The target was the hydrogenase maturation factor HypC: MCLAIPAEVTKLLPDEMAIVSIDGVSKEISVALIEDLAVGDYVIIHVGYALTKIDPEEARRTLELLRELSTEGQGAAS

The starting binder was a nanobody, numbered sequentially along its chain: QVQLVESGGGLVQAGGSLRLSCAASGLPFSLLIIAWFRRAPGKEREFVAAIFVSVKATYYADSVKGRFTISRDHAKNTVSLQMNSLRPEDTAVYYCAAQPPGKYFRRGDPDLYLYWGQGTRVTVSA

Predicted starting complex, target first:
Amino acid sequence: MCLAIPAEVTKLLPDEMAIVSIDGVSKEISVALIEDLAVGDYVIIHVGYALTKIDPEEARRTLELLRELSTEGQGAAS
Amino acid sequence: QVQLVESGGGLVQAGGSLRLSCAASGLPFSLLIIAWFRRAPGKEREFVAAIFVSVKATYYADSVKGRFTISRDHAKNTVSLQMNSLRPEDTAVYYCAAQPPGKYFRRGDPDLYLYWGQGTRVTVSA
């Protein structure tokens, strides 16, 4: 099962880059595909790029499901 | 030129199955969000399912979850909707829709989709 990985934008950087938080872990990604991005927005990421902004409720639902899958696969899944 | 072409509609008895296909051309397929919407007579378009093609993430309306499966065939640039356990209330014209990357995703909002097919009719008899 593949789930969209939602990340919250925590800081905008020069050169179409941003810092996002994925379940508390920060990563720097390219936001070159995204228009009108703001701190606090949620994005779906793929291979170092933000693909699209996602509604916060959709992000919350996905994060809940990811946590449930981690609980089911405790000790086997990262 | 962007094209979305639906196929696979038809008449089926309740409890039956159909598989719809959406062929996409003129767009970078791997970057799309592709969705199915449906419109029953006298009603507004209703969200059915969506897939983020690049990551294969899927979303479903509550009314079809567990019965319908959206999937992609990257080699053929197609997205399919497998519809099982069909009910008379699934009767509708089904539309394939596409959203390019960099926009906004919320299930159930047809205004987010820039490109639409002409639709394929599904009729489920009692």
């Amino acid at each position: 099962m593949c789930l969209a990985i939602p990340a919250e934008v925590t800081k905008l950087l020069p050169d179409e880059m941003a810092i996002v938080s994925i379940d508390g872990v920060s990563k720097e990604i390219s936001v070159a595909l995204i228009e009108d991005l703001a701190v606090g927005d949620y994005v779906i990421i793929h291979v170092g790029y933000a693909l699209t902004k996602i509604d916060p409720e959709e992000a919350r639902r996905t994060l809940e499901l990811l946590r449930e899958l981690s609980t089911e696969g405790q000790g086997a899944a990262s | 030129q962007v094209q979305l072409v639906e196929s696979g509609g038809g008449l089926v008895q309740a409890g039956g199955s159909l598989r719809l296909s959406c062929a996409a051309s003129g767009l970078p397929f791997s970057l799309l969000i592709i969705a199915w919407f449906r419109r029953a007579p006298g009603k507004e378009r209703e969200f059915v399912a969506a897939i983020f093609v690049s990551v294969k993430a899927t979303y479903y309306a509550d009314s079809v979850k567990g019965r319908f499966t959206i999937s992609r065939d990257h080699a053929k640039n197609t997205v399919s909707l497998q519809m099982n356990s069909l009910r008379p209330e699934d009767t509708a014209v089904y539309y394939c829709a596409a959203q390019p990357p960099g926009k906004y995703f919320r299930r159930g909002d047809p205004d987010l989709y820039l490109y639409w097919g002409q639709g394929t009719r599904v009729t489920v008899s009692a």

All structures and outcomes described here came from computational prediction, and none was measured in an experiment.

Tyrosine in place of the binder's Phe105 was predicted to be strongly unfavorable for binding HypC. In the starting design, this CDR3 residue formed backbone hydrogen bonds with the target's Lys53 and Asp55 and packed against Ile54 and Glu58. The variant could not be placed confidently on the target. Since tyrosine adds only a hydroxyl, the site may lack room, or a polar partner, at the tip of the ring.

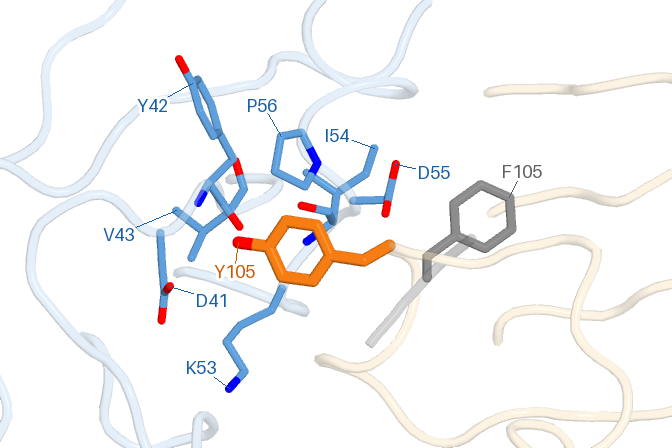
Tyrosine (orange) in place of Phe105 (gray), overlaid on the earlier pose, with target residues including Tyr42, Lys53, Ile54 and Asp55 in blue. The close-ups each come from a single predicted structure, whose polar contacts are dashed; the description keeps to bonds found in a majority of the models.

Leucine in place of Phe105 produced much looser predicted binding than the running best, which was still the starting design. No reliable binding mode emerged. Leucine is hydrophobic but smaller and not flat, so the two substitutions together suggested that the shape of the phenyl ring mattered as well as its nonpolar character.

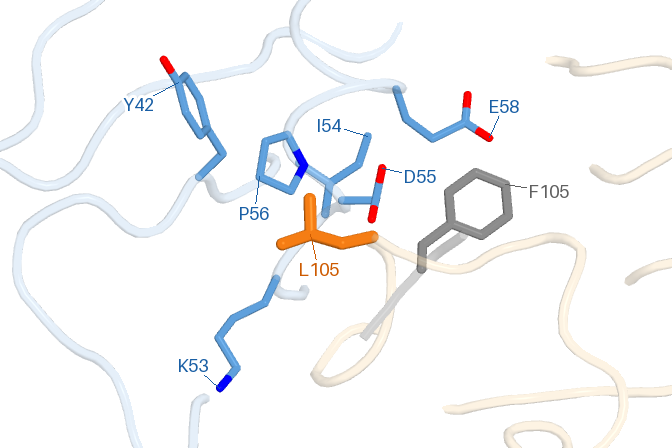
Leucine in place of Phe105, overlaid on the earlier pose beside the target's Lys53, Ile54, Asp55 and Glu58.

Given proline in place of Arg107, the variant was expected to fall far short of the running best. This CDR3 arginine had engaged the target's Glu58 through packing, a salt bridge and a backbone hydrogen bond, despite lying near the like-charged Arg61 of HypC. Proline has neither a positive charge nor a backbone amide hydrogen, which may explain why the modelled complex became uncertain.

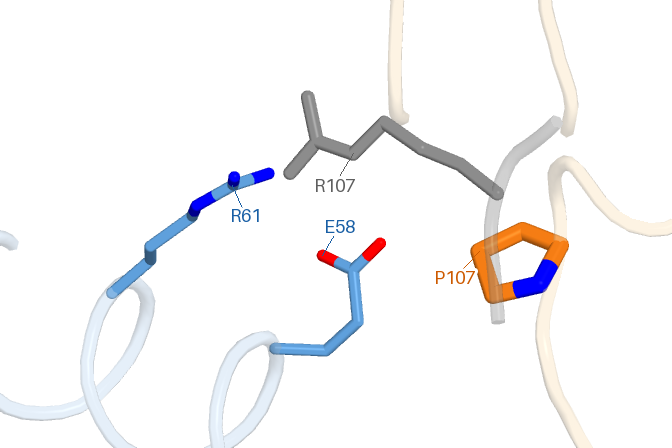
Proline in place of Arg107, superimposed on the earlier pose with the target's Glu58 and Arg61.

With tryptophan in place of Gly102, predicted binding was much poorer. The glycine, also in CDR3, had made a backbone-to-backbone hydrogen bond with Leu51 in a target strand, whereas the variant had no dependable placement. Such pairing brings two chains close together and probably left little space for an indole ring.

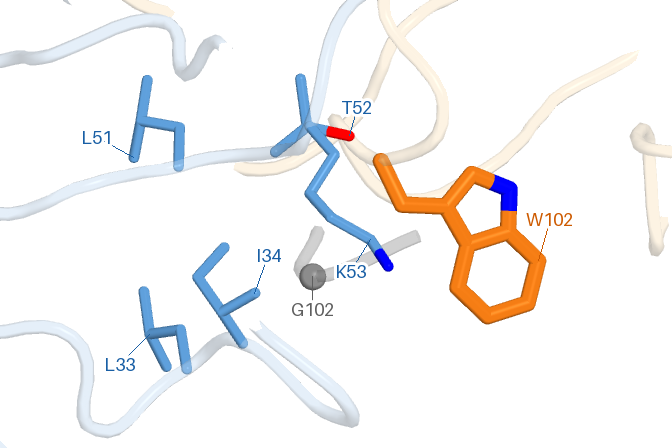
Tryptophan in place of Gly102, set on the earlier pose near the target's Leu33, Ile34, Leu51 and Thr52.

Carrying glutamine in place of Arg107, the binder was predicted to bind far worse, and its position on HypC was unresolved. Glutamine retains the backbone amide hydrogen that proline lacks, but cannot form a salt bridge with the target's Glu58. The simplest reading of both variants was that this helical part of the target favored a long, positively charged partner.

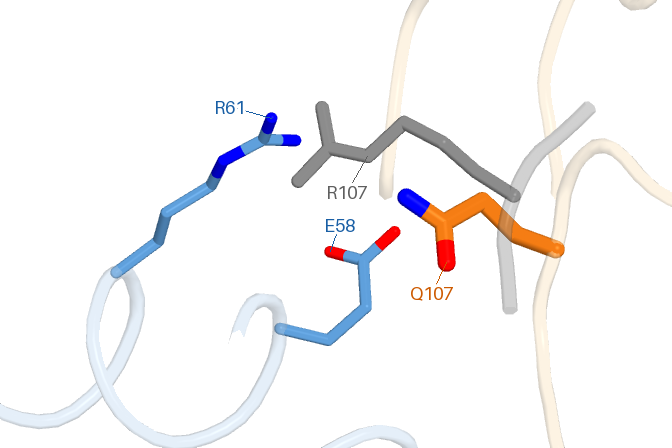
Glutamine in place of Arg107, overlaid on the earlier pose with the target's Glu58 and Arg61.

Proline in place of Leu31 was computed to be unfavorable. This CDR1 leucine had only grazed the target's Leu51, yet the variant yielded no trustworthy complex. So slight a contact did not readily explain the loss, and proline may instead have altered the shape of the loop.

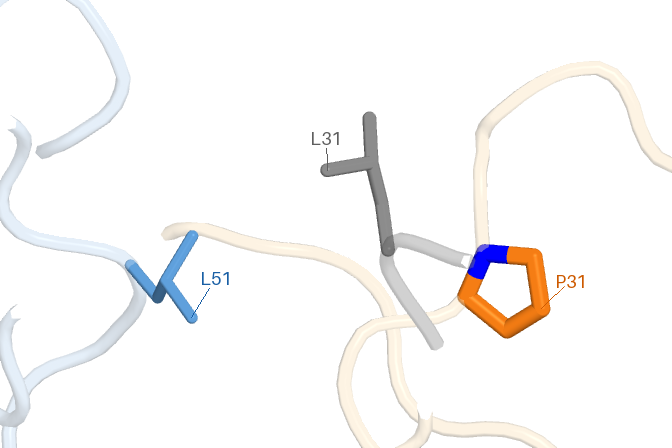
Proline in place of Leu31, superimposed on the earlier pose beside the target's Leu51.

Asparagine in place of Val55, together with tryptophan in place of Tyr104, gave much looser modelled binding. Val55 in CDR2 had rested against the target's His46, while Tyr104 in CDR3 had lain along the target's Lys53, Ile54 and Asp55 and hydrogen-bonded to Asp55. The pair made one contact residue polar and gave the other a larger ring without a hydroxyl. No clear arrangement resulted, and the two effects could not be separated.

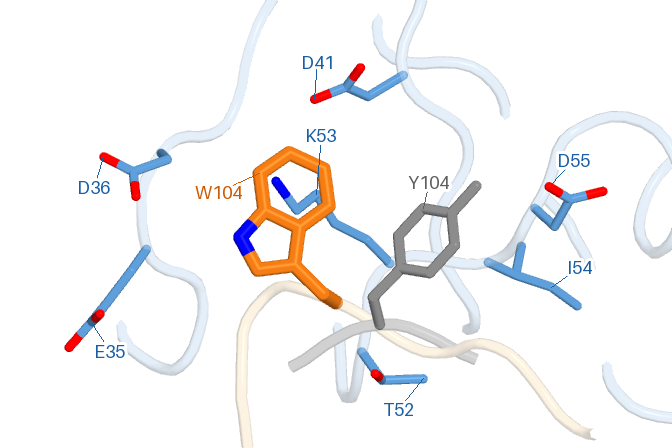
Tryptophan in place of Tyr104, set on the earlier pose among target residues including Lys53, Ile54 and Asp55.

Given glycine in place of Lys56, the variant was expected to surpass the starting design, and it became the running best. This CDR2 position only brushed the target's Cys2 both before and after the substitution, but the binder's Leu31 now packed against the target's Leu51. The benefit may have been indirect, since glycine permits backbone angles that could let the loop settle differently.

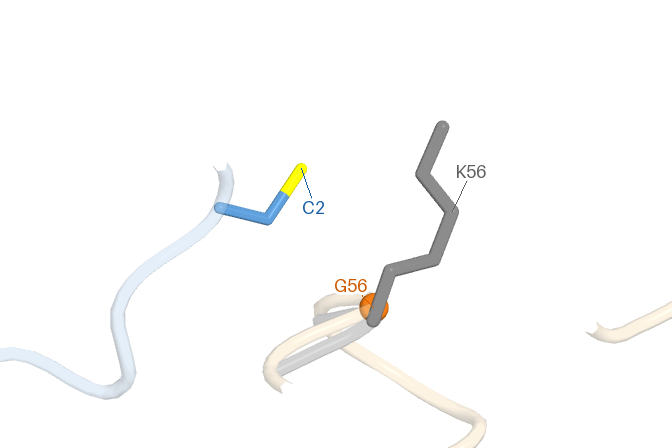
Glycine in place of Lys56, with the target's Cys2.

When valine in place of Ala57 was combined with asparagine in place of Tyr104, predicted binding was far poorer and the docking uncertain. Ala57 in CDR2 had sat against the target's Leu3 and Ala4, where a branched side chain might crowd. Asparagine was probably too short to cover the target's Lys53 to Asp55 as tyrosine had. Either substitution could have been responsible.

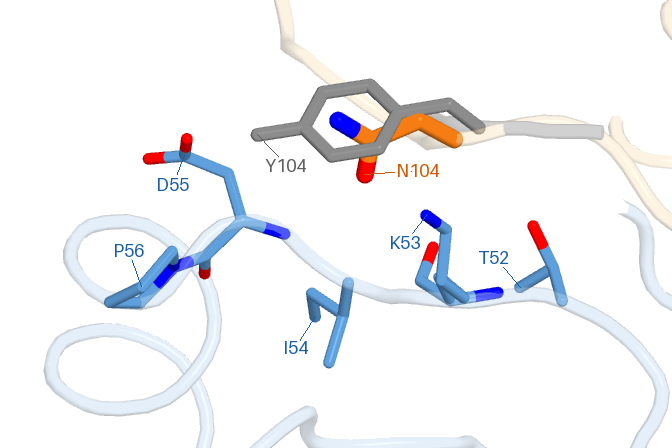
Asparagine in place of Tyr104, with the target segment from Thr52 to Pro56.

With tryptophan in place of Gly56 and glutamine in place of Lys103, the binder was predicted to bind much worse. Gly56 had made only glancing contact with the target's Cys2, and Lys103 in CDR3 had paired its backbone with that of the target's Lys53. Glutamine could in principle keep that bond, so the contacts did not explain why a credible complex was lost. Added bulk in CDR2 and the removal of a charge in CDR3 were both possible causes.

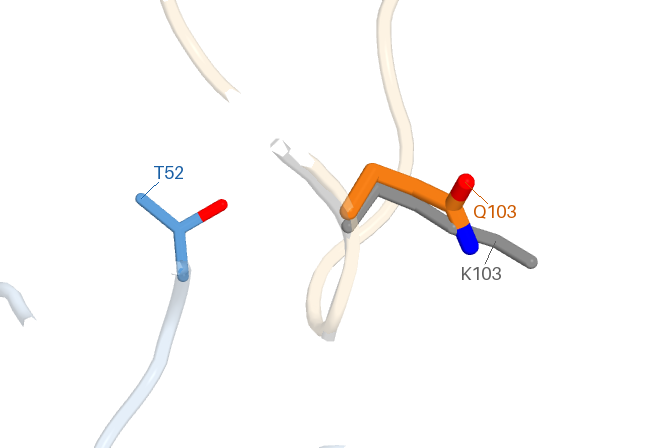
Glutamine in place of Lys103, with the target's Thr52.

Threonine in place of Ser54, paired with asparagine in place of Tyr104, was strongly unfavorable in the prediction. Ser54 in CDR2 had packed against the target's His46, and the new contacts could not be assigned with confidence. The recurrence of Asn104 in a poor variant cast suspicion on the loss of the tyrosine's packing and its hydrogen bond to the target's Asp55, although a contribution from threonine was not excluded.

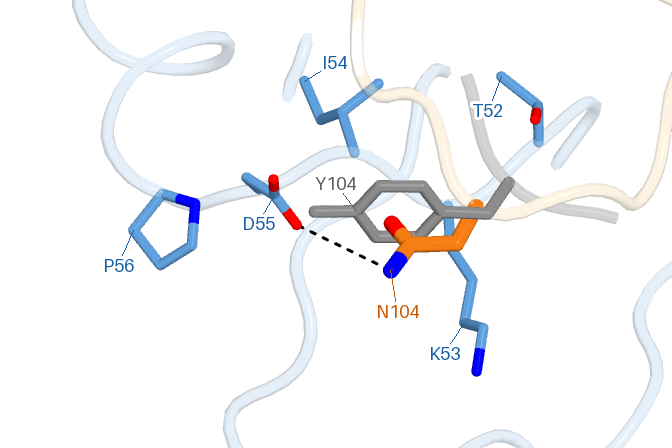
Asparagine in place of Tyr104, beside target residues including Lys53, Ile54 and Asp55.

Leucine in place of Ser54 produced looser predicted binding than the running best. The leucine kept the contact with the target's His46 and also reached Leu51, while the binder's Lys103 gained a backbone hydrogen bond to the target's Thr52. However, Leu31 and Ile33 in CDR1 lost their packing against the target's Leu51 and Thr52, respectively. The added local contact apparently did not repay the rearrangement around it.

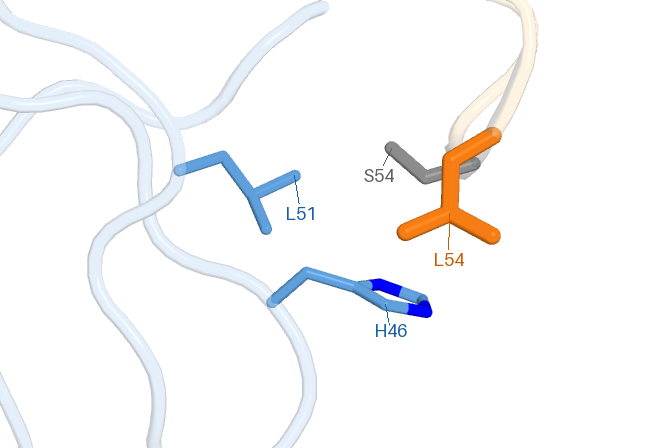
Leucine in place of Ser54, with the target's His46 and Leu51.

Given aspartate in place of Leu114, the variant was expected to bind better than the running best, and the substitution was carried forward alongside Gly56. Neither residue at this CDR3 position made a persistent contact with HypC, and the binder's Leu31 lost its packing against the target's Leu51. The contacts therefore did not account for the gain, though an effect on the conformation of CDR3 was conceivable.

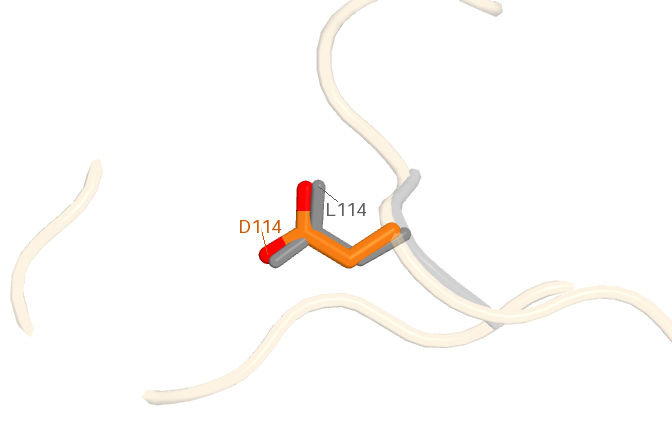
Aspartate in place of Leu114, with no target residue near enough to be drawn.

With isoleucine in place of Ser54 and leucine in place of Pro101, predicted binding was better, and both entered the running best. Ile54 of the binder gave up the serine's contact with the target's His46 and only skimmed Leu51. In CDR3, Leu101 packed against that same Leu51, where proline had lightly touched it and Thr52.

Elsewhere, the binder's Val55 regained its packing against His46, and Gly102 added backbone hydrogen bonds with the target's Glu35 and Thr52. The binder's Ile33 and Phe105 ceased to pack against Thr52 and Glu58, respectively. Replacing proline may have supplied a hydrophobic contact while freeing the neighboring backbone, but neither substitution was tested alone.

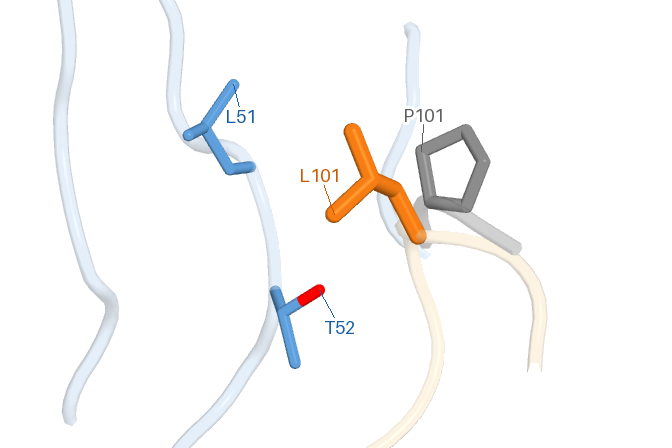
Leucine in place of Pro101, with the target's Leu51 and Thr52.

Bearing serine in place of Arg106, the binder was predicted to bind far worse. In the running best, this CDR3 arginine lay against the target's Asp55 and formed a salt bridge with it. Serine has neither the reach nor the charge to do so, a likely reason why the variant found no well-defined position on the target.

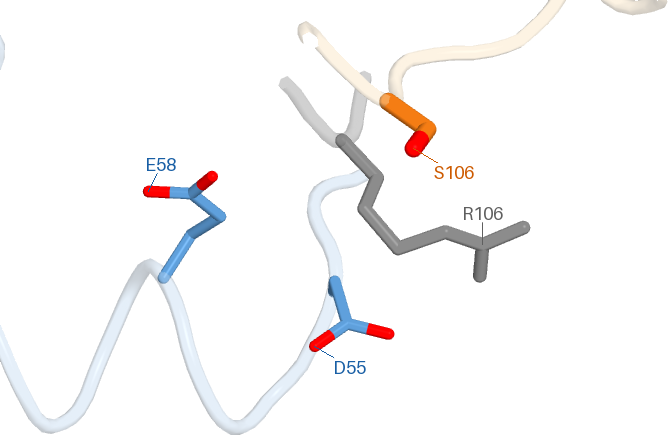
Serine in place of Arg106, overlaid on the earlier pose with the target's Asp55 and Glu58.

Glutamate in place of Tyr104 was computed to be highly unfavorable and left the binding geometry in doubt. It removed the ring that had covered the target's Lys53, Ile54 and Asp55, and exchanged a hydrogen-bond donor for a negative charge that Asp55 would probably repel. As a single substitution, it showed that this position mattered to the prediction on its own.

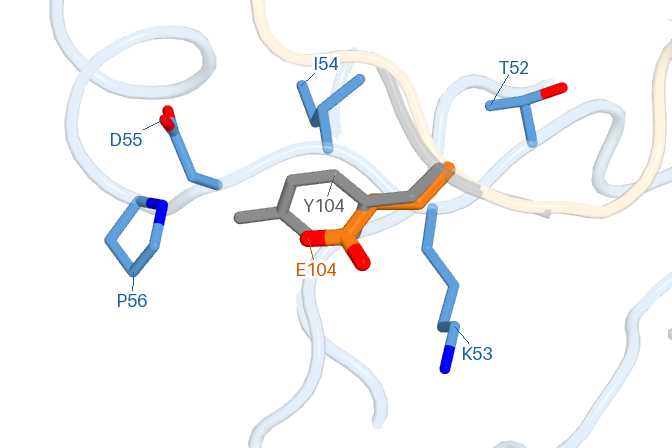
Glutamate in place of Tyr104, with the target segment from Thr52 to Pro56.

Tyrosine in place of Gly102 led to much looser modelled binding, with no convincing interface. By this stage the glycine backbone was hydrogen-bonded to the target's Glu35, Leu51 and Thr52. As with tryptophan, a large ring probably obstructed this close approach or disfavored a backbone conformation available to glycine.

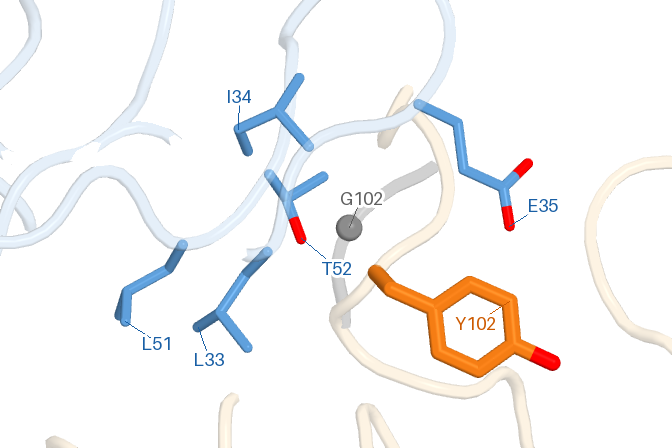
Tyrosine in place of Gly102, set on the earlier pose near the target's Ile34, Glu35, Leu51 and Thr52.

Given histidine in place of Phe52 and isoleucine in place of Tyr59, the variant was expected to fall well below the running best. Within CDR2, Phe52 had packed against the target's Ile44 and Thr52, whereas Tyr59 had made only marginal contact with Ala4, Ile44 and Glu58. The variant could not be positioned reliably. A more polar ring may have suited the target's Ile44 poorly, although the substitution at position 59 could also have contributed.

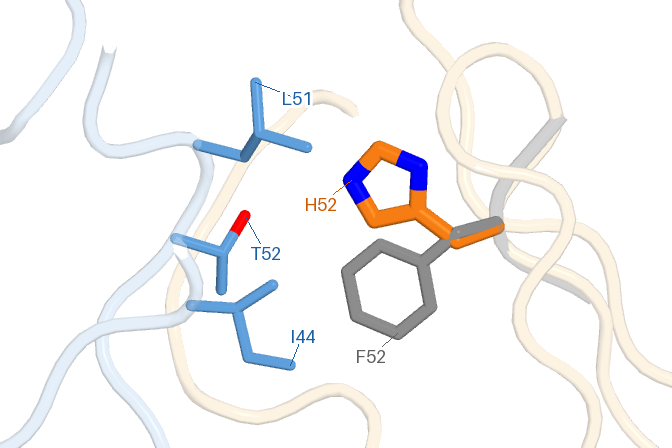
Histidine in place of Phe52, superimposed on the earlier pose with the target's Ile44, Leu51 and Thr52.

The best design overall carried Ile54, Gly56, Leu101 and Asp114. It was predicted to bind far better than the starting design, and its interface was modelled with moderate confidence. Its sequence was: QVQLVESGGGLVQAGGSLRLSCAASGLPFSLLIIAWFRRAPGKEREFVAAIFVIVGATYYADSVKGRFTISRDHAKNTVSLQMNSLRPEDTAVYYCAAQPLGKYFRRGDPDLYDYWGQGTRVTVSA

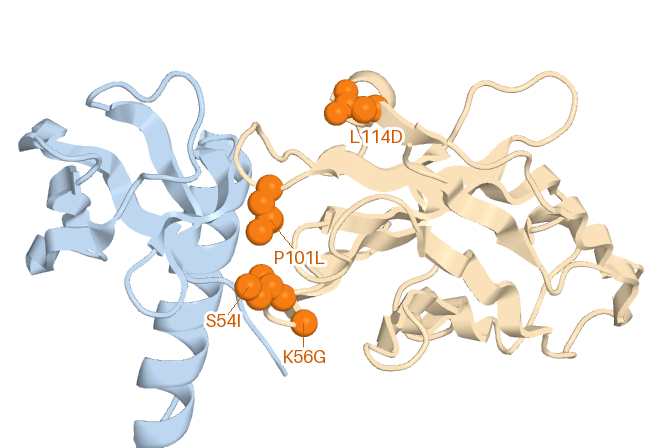
The whole final complex, with HypC in pale blue, the binder in pale orange and the side chains that differ from the start as orange spheres.

Taken together, the predictions favored a binder whose CDR3 backbone, at positions 102, 103 and 105, paired with the target from Leu51 to Asp55. They favored glycine at 102 for close approach, tyrosine at 104 for packing and a hydrogen bond to the target's Asp55, and phenylalanine at 105 against the target's Ile54. Arginines at 106 and 107 matched the acidic Asp55 and Glu58 of HypC. Large rings at 102, glutamate at 104, tyrosine or leucine at 105, and the neutral replacements tried for either arginine all carried heavy predicted penalties.

Beside this core, the binder's nonpolar Phe52, Val55 and Ala57 met the target's Ile44 and Thr52, His46, and Ala4, respectively, though their individual requirements were less certain because each was altered only within a pair. The predictions also favored glycine at 56, aspartate at 114, and leucine at 101 together with isoleucine at 54, while they disfavored proline at 31 and leucine introduced alone at 54.